# Shaping a minibinder against a bacterial DUF1643 protein

An arginine projects from a short strand of the target, a bacterial DUF1643 domain-containing protein, and meets both a helix and a strand of the 70-residue starting minibinder. Much of the surrounding site consists of loops that mix basic and nonpolar side chains. All structures and binding effects described here are computed predictions, and none comes from a laboratory measurement.

Target sequence: MLATEKSIIRTEAIFSGDRLHRYLLRKEWDKNKKKSMVIMINPSSADGLIIDHTTMYVVNNLSKLEFGSVDIVNIFSKINIRISTKDNTDGLVDGENDSQILKSAIKVDSIIIAWGKVDENNKKIKERQEEVLKLLEEHKDKFYIIEDSIGRAGFHPLAPQIRFGWNLKKISLEMEEKQEEENK

Starting binder sequence: QRTGEDLTEDEKDHLFFLANQYSIEDDPSESGKDYRDEYIPFETEDGQIILVLVRAYKENGKVKYEVVPQ

Predicted starting complex, target first:
């Protein structure tokens, strides 16, 4: 006798009309479980069909944490960019990106800030991070970051320390105030 | 064939951004040394995917990155 398991992952990807911006990549595998948003910096190569390594780690780890869906969003929406240590962010985002982030925030149970470490010299990136956090201020009760097994936190999904095992840590107001002070 | 040793300055800028983004620790001494080495998957500007060995070390209290020759 064989044991058979069937599953479906529904994918939605929202782009600008010229397809130069990706605002949302949504994966849903269990509509009866918790809904999440994951915020990173810039879109990966994934689309409505293609699954890249970042998306794979996100979906697999969220499934282990009993989530049923994820809305992947980014602080910059322009696709095929190479973020660098140079502080140039011209043309990387438009107002539709903020609108899509807000629409997702209303629907999800958890907002996971997973953009990783950004050097203090990337001031424009840090300013954009703060803009998005302010945009989501009314949903700050839903904020989490990725933590490893020994209490380090704030990882990007490709970080080796948490690639195969996430814990979620709730963010407090004190943590937000500390981040703002360091950016100054 | 592209390697970590022939990266342009722009490619290194992107590589070091990624190396920093993927690391939360600022203390390389967790490896038992004054530095920590990590392979970073990297796509060159001409589209080749390579693994680049990147060294993180502290200098004057700040973390710095360099490519380790193979």
């Amino acid at each position: 006798m064989l044991a058979t398991e069937k599953s479906i992952i529904r994918t939605e990807a929202i782009f600008s009309g010229d397809r130069l911006h990706r605002y949302l990549l949504r994966k849903e595998w269990d509509k009866n479980k918790k809904k999440s948003m994951v915020i990173m910096i810039n879109p990966s190569s994934a689309d409505g069909l293609i699954i890249d390594h970042t998306t794979m780690y996100v979906v697999n780890n969220l499934s282990k944490l009993e989530f049923g869906s994820v809305d992947i969003v980014n602080i910059f929406s322009k696709i095929n960019i190479r973020i660098s240590t140079k502080d140039n962010t011209d043309g990387l985002v438009d107002g539709e990106n903020d609108s899509q982030i807000l629409k997702s925030a209303i629907k999800v149970d958890s907002i996971i800030i997973a953009w990783g470490k950004v050097d203090e010299n990337n001031k424009k990136i840090k300013e954009r991070q703060e803009e998005v956090l302010k945009l989501l201020e009314e949903h700050k009760d839903k904020f989490y970051i990725i933590e490893d097994s020994i209490g380090r936190a704030g990882f990007h999904p490709l970080a080796p320390q948490i690639r195969f095992g996430w814990n979620l840590k709730k963010i407090s107001l004190e943590m937000e105030e500390k981040q703002e002070e360091e950016n100054k | 064939q592209r390697t970590g040793e022939d990266l342009t300055e722009d490619e290194k800028d992107h590589l070091f951004f990624l190396a920093n983004q993927y690391s939360i620790e600022d203390d390389p001494s967790e490896s038992g040394k004054d530095y920590r080495d990590e392979y970073i998957p990297f796509e060159t500007e001409d589209g080749q995917i390579i693994l680049v060995l990147v060294r993180a070390y502290k200098e004057n209290g700040k973390v710095k990155y360099e490519v380790v020759p193979q």

At the start, the binder's first helix runs from target residues R82 to K86 across to W115, K117, H156 and L158. The binder loop that follows offers acidic side chains to target K117 and R152. Each variant is made from the best design so far, called the baseline, and compared with it. Changed positions always belong to the binder.

## The first strand and the acidic loop

The binder bearing E to L at position 43 is predicted to engage the target more tightly than the baseline does. This residue in the first strand hydrogen-bonds to target R82 through its backbone both before and after the change, while binder D10 loses its salt bridge to target K86. These contacts do not explain the gain, though leucine may sit better against the nonpolar stem of the arginine. L43 is carried forward.

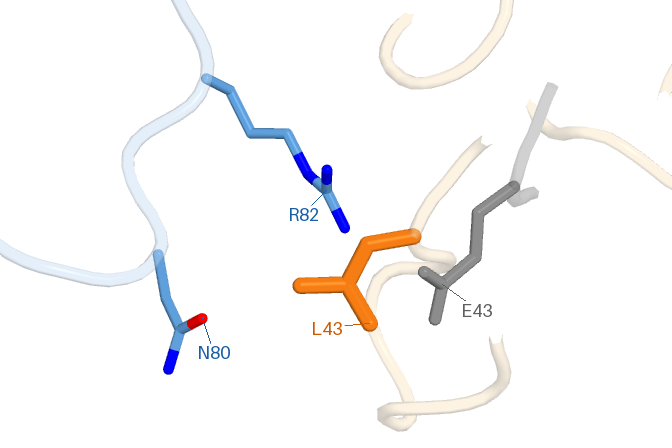
E to L at position 43 beside target N80 and R82, with the old side chain in gray, the new one in orange and target residues in blue. Throughout, dashed lines are the polar contacts of just the one model drawn; a bond that most other predictions lack is treated as absent in the text.

With D to Y at position 26, the modelled interaction is essentially undisturbed. In the loop after the helix, the aspartate forms a salt bridge with target K117 and a backbone hydrogen bond to target R152, whereas the tyrosine finds no lasting partner. Those two contacts may be worth little here, as is common for polar pairs that compete with water. D26 stays.

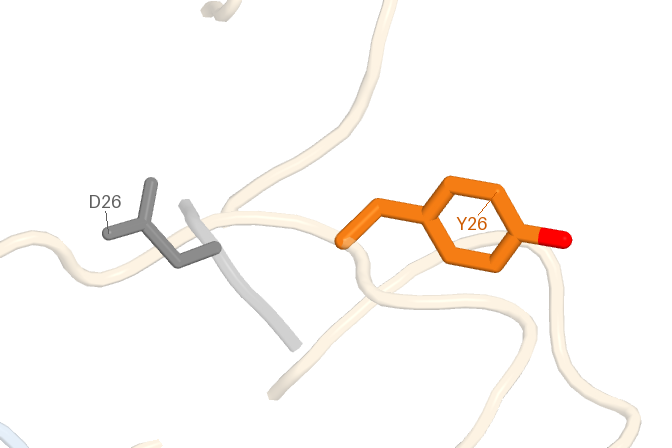
D to Y at position 26, with the old binder laid onto the new pose and no target residue near enough to draw.

Versus the baseline, the variant with E to M at position 45 is predicted to be about as good a binder. The glutamate, just past the first strand, only grazes target R82, and the methionine packs against it. The added packing may simply offset the loss of a negative charge near the arginine. The change is not kept.

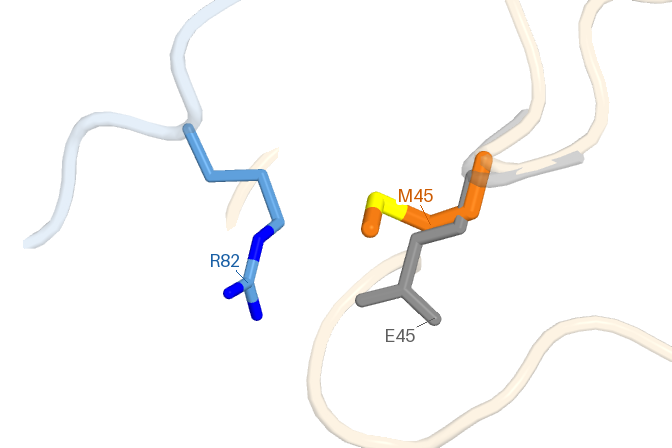
E to M at position 45, next to target R82.

It seems from the prediction that the variant with E to M at position 38 binds less strongly than the baseline. From the first strand, the glutamate rests against target P160 and forms a salt bridge with target R163. Methionine cannot pair with that charge and only brushes P160, and binder D26 also loses its salt bridge to target K117. Losing both the charge pair and the packing at position 38 is a plausible cause, and E38 stays.

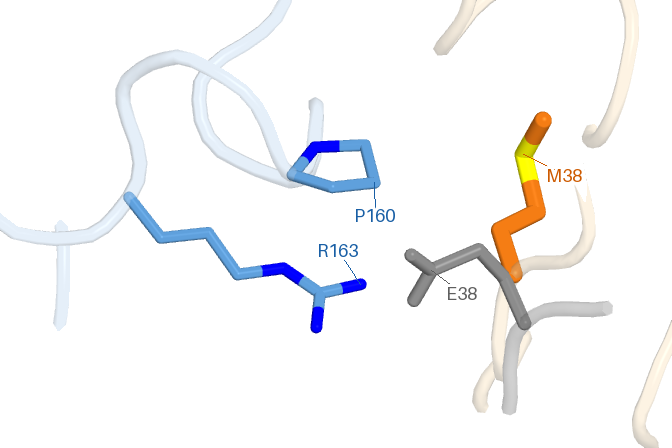
E to M at position 38, with target P160 and R163.

## The helix tip and the edge along target R82

Together, Q to N at position 21 and D to W at position 26 weaken predicted binding. Near the end of the helix, Q21 hydrogen-bonds to the backbone of target W115 and K117 and lies against target H156. Asparagine, one carbon shorter, still bonds to both backbones but gives up H156. The tryptophan loses the aspartate's contacts with target K117 and R152, and a new hydrogen bond from binder N20 to target D119 does not make up the difference. Since tyrosine is tolerated at position 26, suspicion falls on the shorter side chain at 21, but tryptophan could carry its own cost. Neither change is kept.

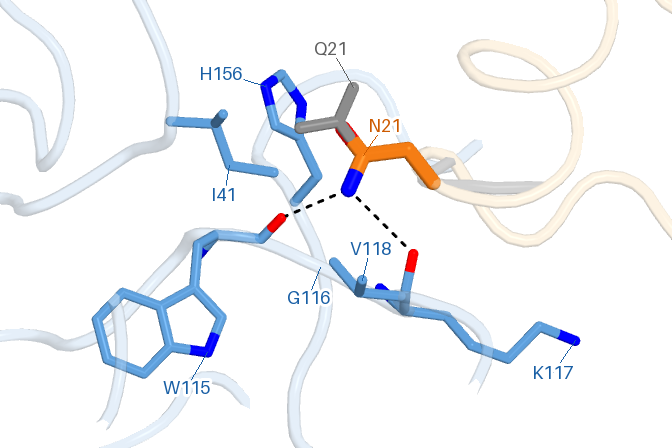
Q to N at position 21, among target I41, W115, G116, K117, V118 and H156.

The binder bearing I to F at position 24 and T to W at position 44 is expected to engage the target less tightly than the baseline does. In the loop, phenylalanine reaches target P160, where isoleucine has no consistent contact. On the strand, tryptophan loses the threonine's backbone hydrogen bond to target R82 and only skims that residue.

Elsewhere, binder E11 gains packing and a salt bridge with target R82, and binder D13 bonds to the backbone of target T85. However, binder D26 loses its bridge to target K117, and binder E38 no longer rests on target P160. The two large rings may shift how the binder sits, but their effects cannot be separated. Both are dropped.

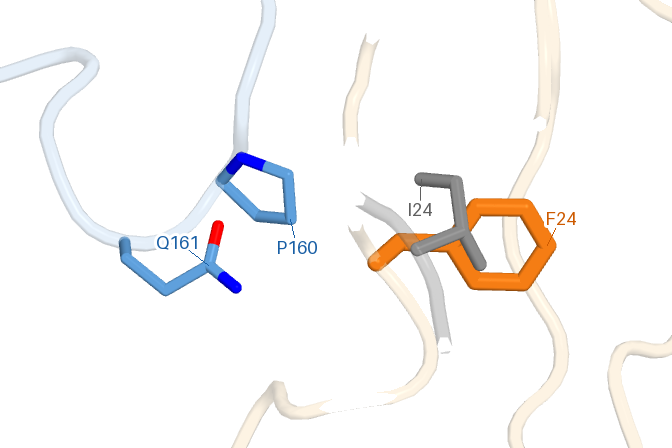
I to F at position 24, near target P160 and Q161.

After a change of E to Y at position 45, the computed interaction is much as it was. Tyrosine replaces a glancing contact with target R82 by packing and a backbone hydrogen bond, and binder D13 gains a bond to the backbone of target T85. As with methionine, more contact at this position brings no predicted benefit, so E45 remains.

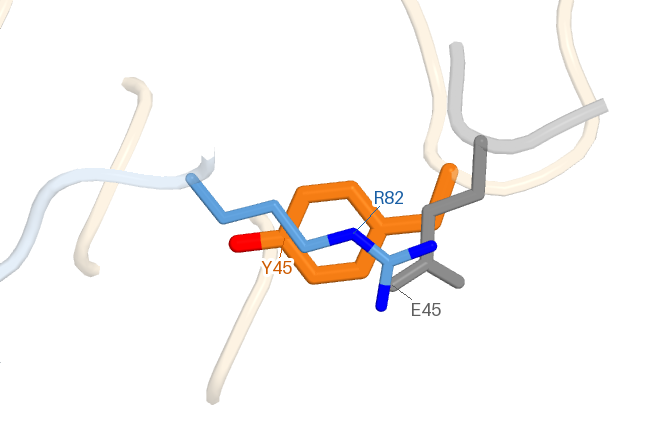
E to Y at position 45, beside target R82.

Versus the baseline, the variant with Y to S at position 22 and S to H at position 23 is predicted to be by far the weaker binder. In the baseline, Y22 at the helix tip lies against target H156 and L158, while S23 fits against target F155 and bonds through its backbone to target Q161. The variant cannot be placed reliably on the target, so its contacts are unknown. Removing the aromatic ring, crowding the serine's space, or both could be responsible. The baseline is retained.

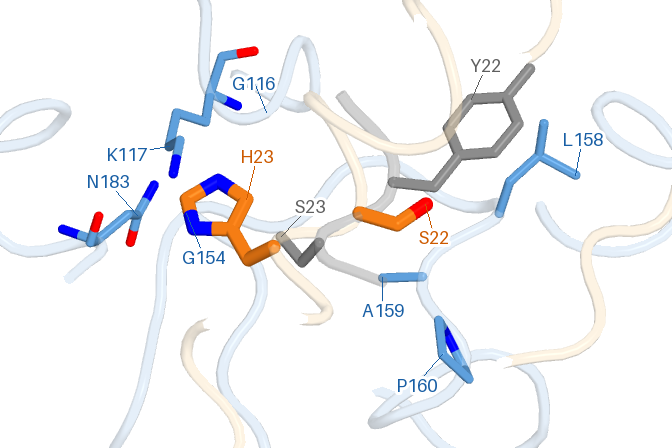
Y to S at position 22 and S to H at position 23, with target residues including G116, K117, G154, L158, A159 and P160.

## Around target H53

The variant with P to D at position 41 and L to Q at position 51 seems, as modelled, to bind about as strongly as the baseline. On the first strand, the proline's packing against target H53 gives way to a hydrogen bond from aspartate. On the second, the leucine's faint contact with H53 disappears. Binder D13 gains a bond to the backbone of target T85, and binder D26 loses its bridge to target K117. The gains and losses appear to balance, and the pair is not adopted.

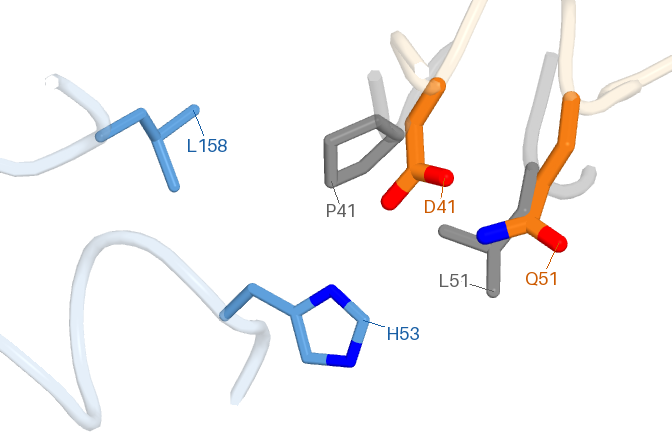
P to D at position 41 and L to Q at position 51, with target H53 and L158.

Changing P to V at position 41 greatly weakens predicted binding. Proline lies against target H53, but with valine the binder settles into no dependable position. The two side chains are similar in size and both nonpolar, so hydrophobicity alone is evidently not enough. Valine's branched shape or different backbone preference may be the problem. The change is discarded.

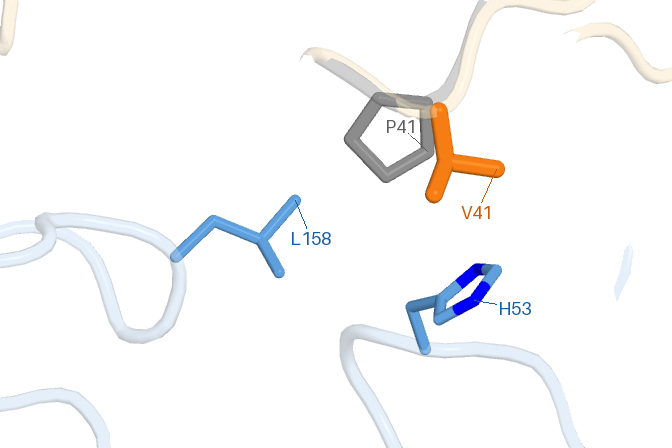
P to V at position 41, with the variant laid onto the earlier design's pose beside target H53 and L158.

The binder bearing D to S at position 27 and P to D at position 41 is predicted to engage the target more tightly than the baseline does. D27 makes only fleeting contact with target R152, whereas serine nestles against target P160. Its loop neighbours follow: binder P28 packs against target P160 and Q161, and binder D26 gains a backbone bond to Q161 while losing its bridge to target K117. D41 again hydrogen-bonds to target H53.

Because D41 brings no net gain in its earlier pairing, the reseated loop is the likelier source of the improvement, although neither change is tested alone. Both enter the baseline.

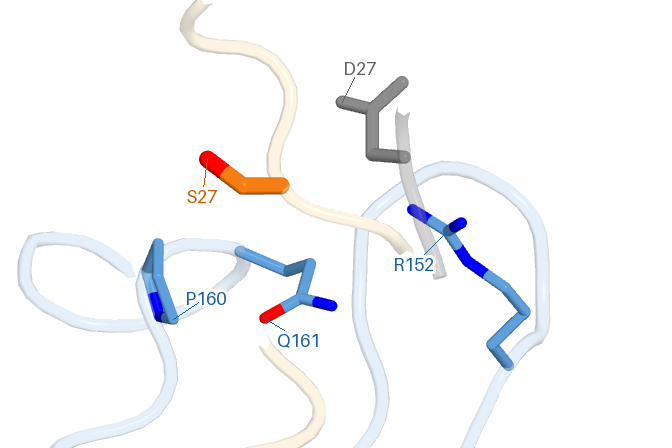
D to S at position 27, with target R152, P160 and Q161.

## The helix and loop near target K117

Due to N to G at position 20 and S to E at position 27, the predicted interaction is undermined. Asparagine leans on target K117, which glycine hardly reaches, and glycine also tends to loosen a helix. The glutamate forms a salt bridge with target R152, but the contacts of binder residues 26 to 28 with target P160 and Q161 are lost. A charge pair may be a poor exchange for that close fit, though the glycine could also account for the decline. Neither change is kept.

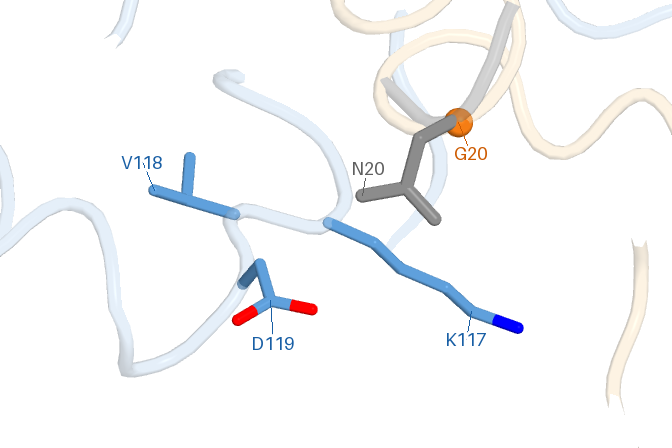
N to G at position 20, near target K117, V118 and D119.

Versus the baseline, the variant with N to G at position 20 and D to P at position 41 is expected to be the weaker binder. Glycine again makes little contact with target K117. The restored proline loses the hydrogen bond to target H53 without regaining its earlier packing, while binder D26 picks up a backbone bond to target R152. Glycine is common to this variant and the previous one, which suggests that N20 is useful without proving it. The baseline stands.

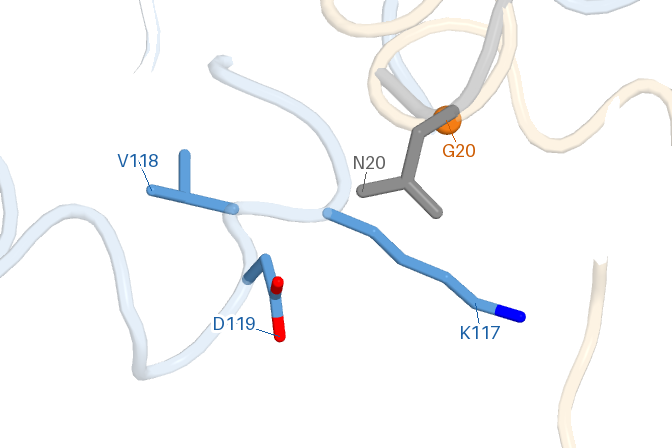
N to G at position 20 in this variant, with target K117, V118 and D119.

It seems from the modelling that the variant with S to A at position 23 and E to W at position 38 binds far less strongly than the baseline. S23 normally contacts target F155 and Q161, and E38 contacts target P160 and R163. No trustworthy arrangement emerges for the variant. Tryptophan removes the charge, as methionine does, and adds considerable bulk, but the loss of the serine hydroxyl may matter too. Both changes are left behind.

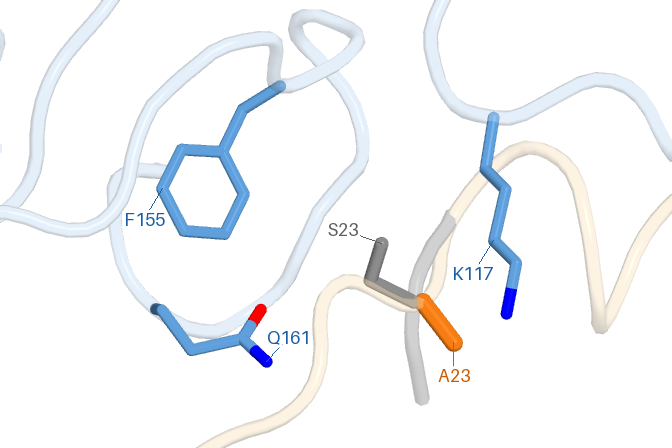
S to A at position 23, with target K117, F155 and Q161.

## The middle of the first strand and the N-terminal loop

Changing D to L at position 41 sharply weakens computed binding. Leucine's side chain cannot make the aspartate's hydrogen bond to target H53, and the binder has no reliable placement. Taken with the valine result, this suggests that branched nonpolar side chains suit the position poorly. The missing bond is unlikely to be the whole explanation, since earlier baselines dock with proline here. D41 stays.

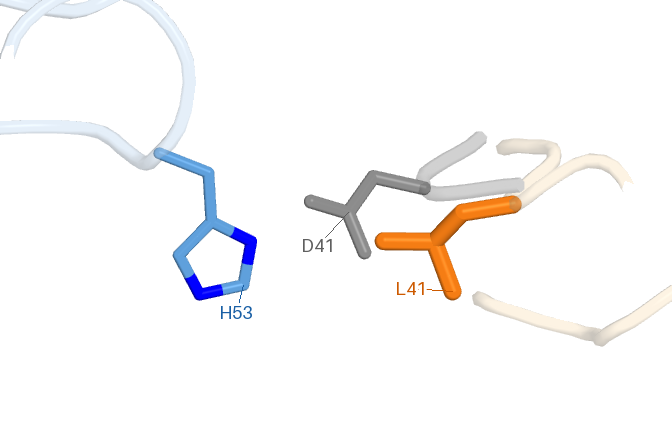
D to L at position 41, beside target H53.

The binder bearing G to A at position 4 and F to V at position 42 is predicted to engage the target more tightly than the baseline does. Neither position, in the N-terminal loop and first strand respectively, makes lasting target contact before or after. Elsewhere, binder F17 trades packing against target N122 for S84 and T85, and binder I24 comes to rest on target P160. The effect is presumably indirect: alanine restricts backbone motion and valine favors strands, so either could adjust the binder's shape. Both changes are kept.

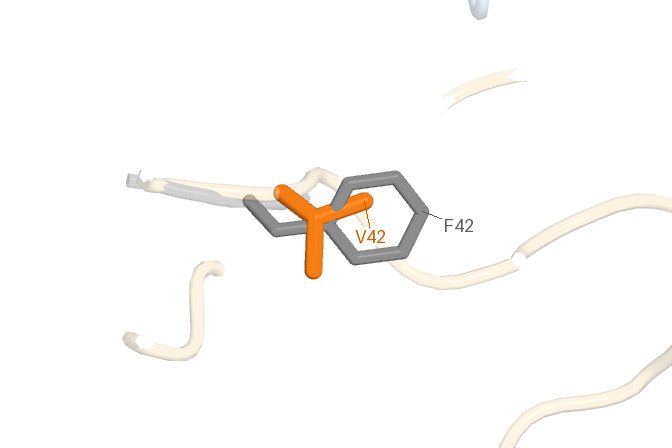
F to V at position 42, with no target residue close enough to draw.

## The whole interface

This last variant is the best design overall. It carries G to A at position 4, D to S at 27, P to D at 41, F to V at 42 and E to L at 43. It is predicted to bind far better than the starting binder, and its interface is modelled with confidence.

Final binder sequence: QRTAEDLTEDEKDHLFFLANQYSIEDSPSESGKDYRDEYIDVLTEDGQIILVLVRAYKENGKVKYEVVPQ

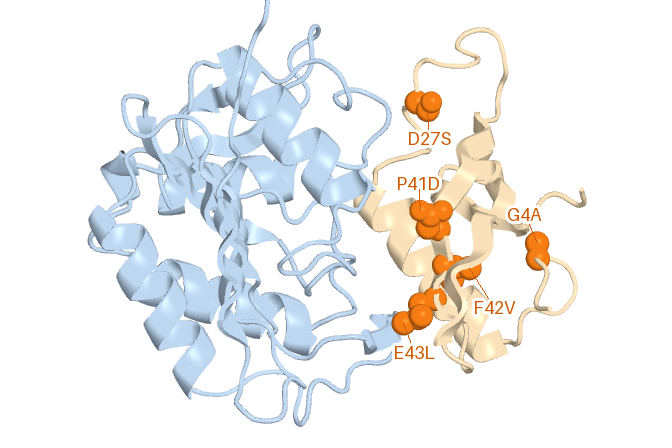
The whole final complex, with the target in pale blue, the binder in pale orange and the side chains that differ from the start as orange spheres.

The predictions favor a helix that combines aromatic packing with polar anchors. Binder F17 lies against target I83, S84, T85 and I125, while binder D10, D13 and H14 engage the target stretch from R82 to K86, although none of these four is varied. At the helix tip, the favored set is asparagine at 20 against target K117, a glutamine at 21 that reaches both the target backbone and H156, an aromatic ring at 22 against target H156 and L158, and a small serine at 23 beside target F155. The evidence for this set comes from paired changes.

Beyond the helix, the predictions favor a loop lying close against target P160 and Q161, with serine at 27 and proline at 28. On the strand they favor glutamate at 38 near target P160, aspartate at 41 to hydrogen-bond with target H53, and leucine at 43, which in the final design packs against target N80 and R82. Alanine at 4 and valine at 42 help as a pair from outside the interface, while methionine or tyrosine at 45 adds nothing.

The clearest things to avoid are valine or leucine at 41 and a nonpolar replacement for the glutamate at 38. With less certainty about the individual changes, the predictions also disfavor glycine at 20, a shorter side chain at 21, disruption of the Y22 and S23 pair, and large rings placed together at 24 and 44.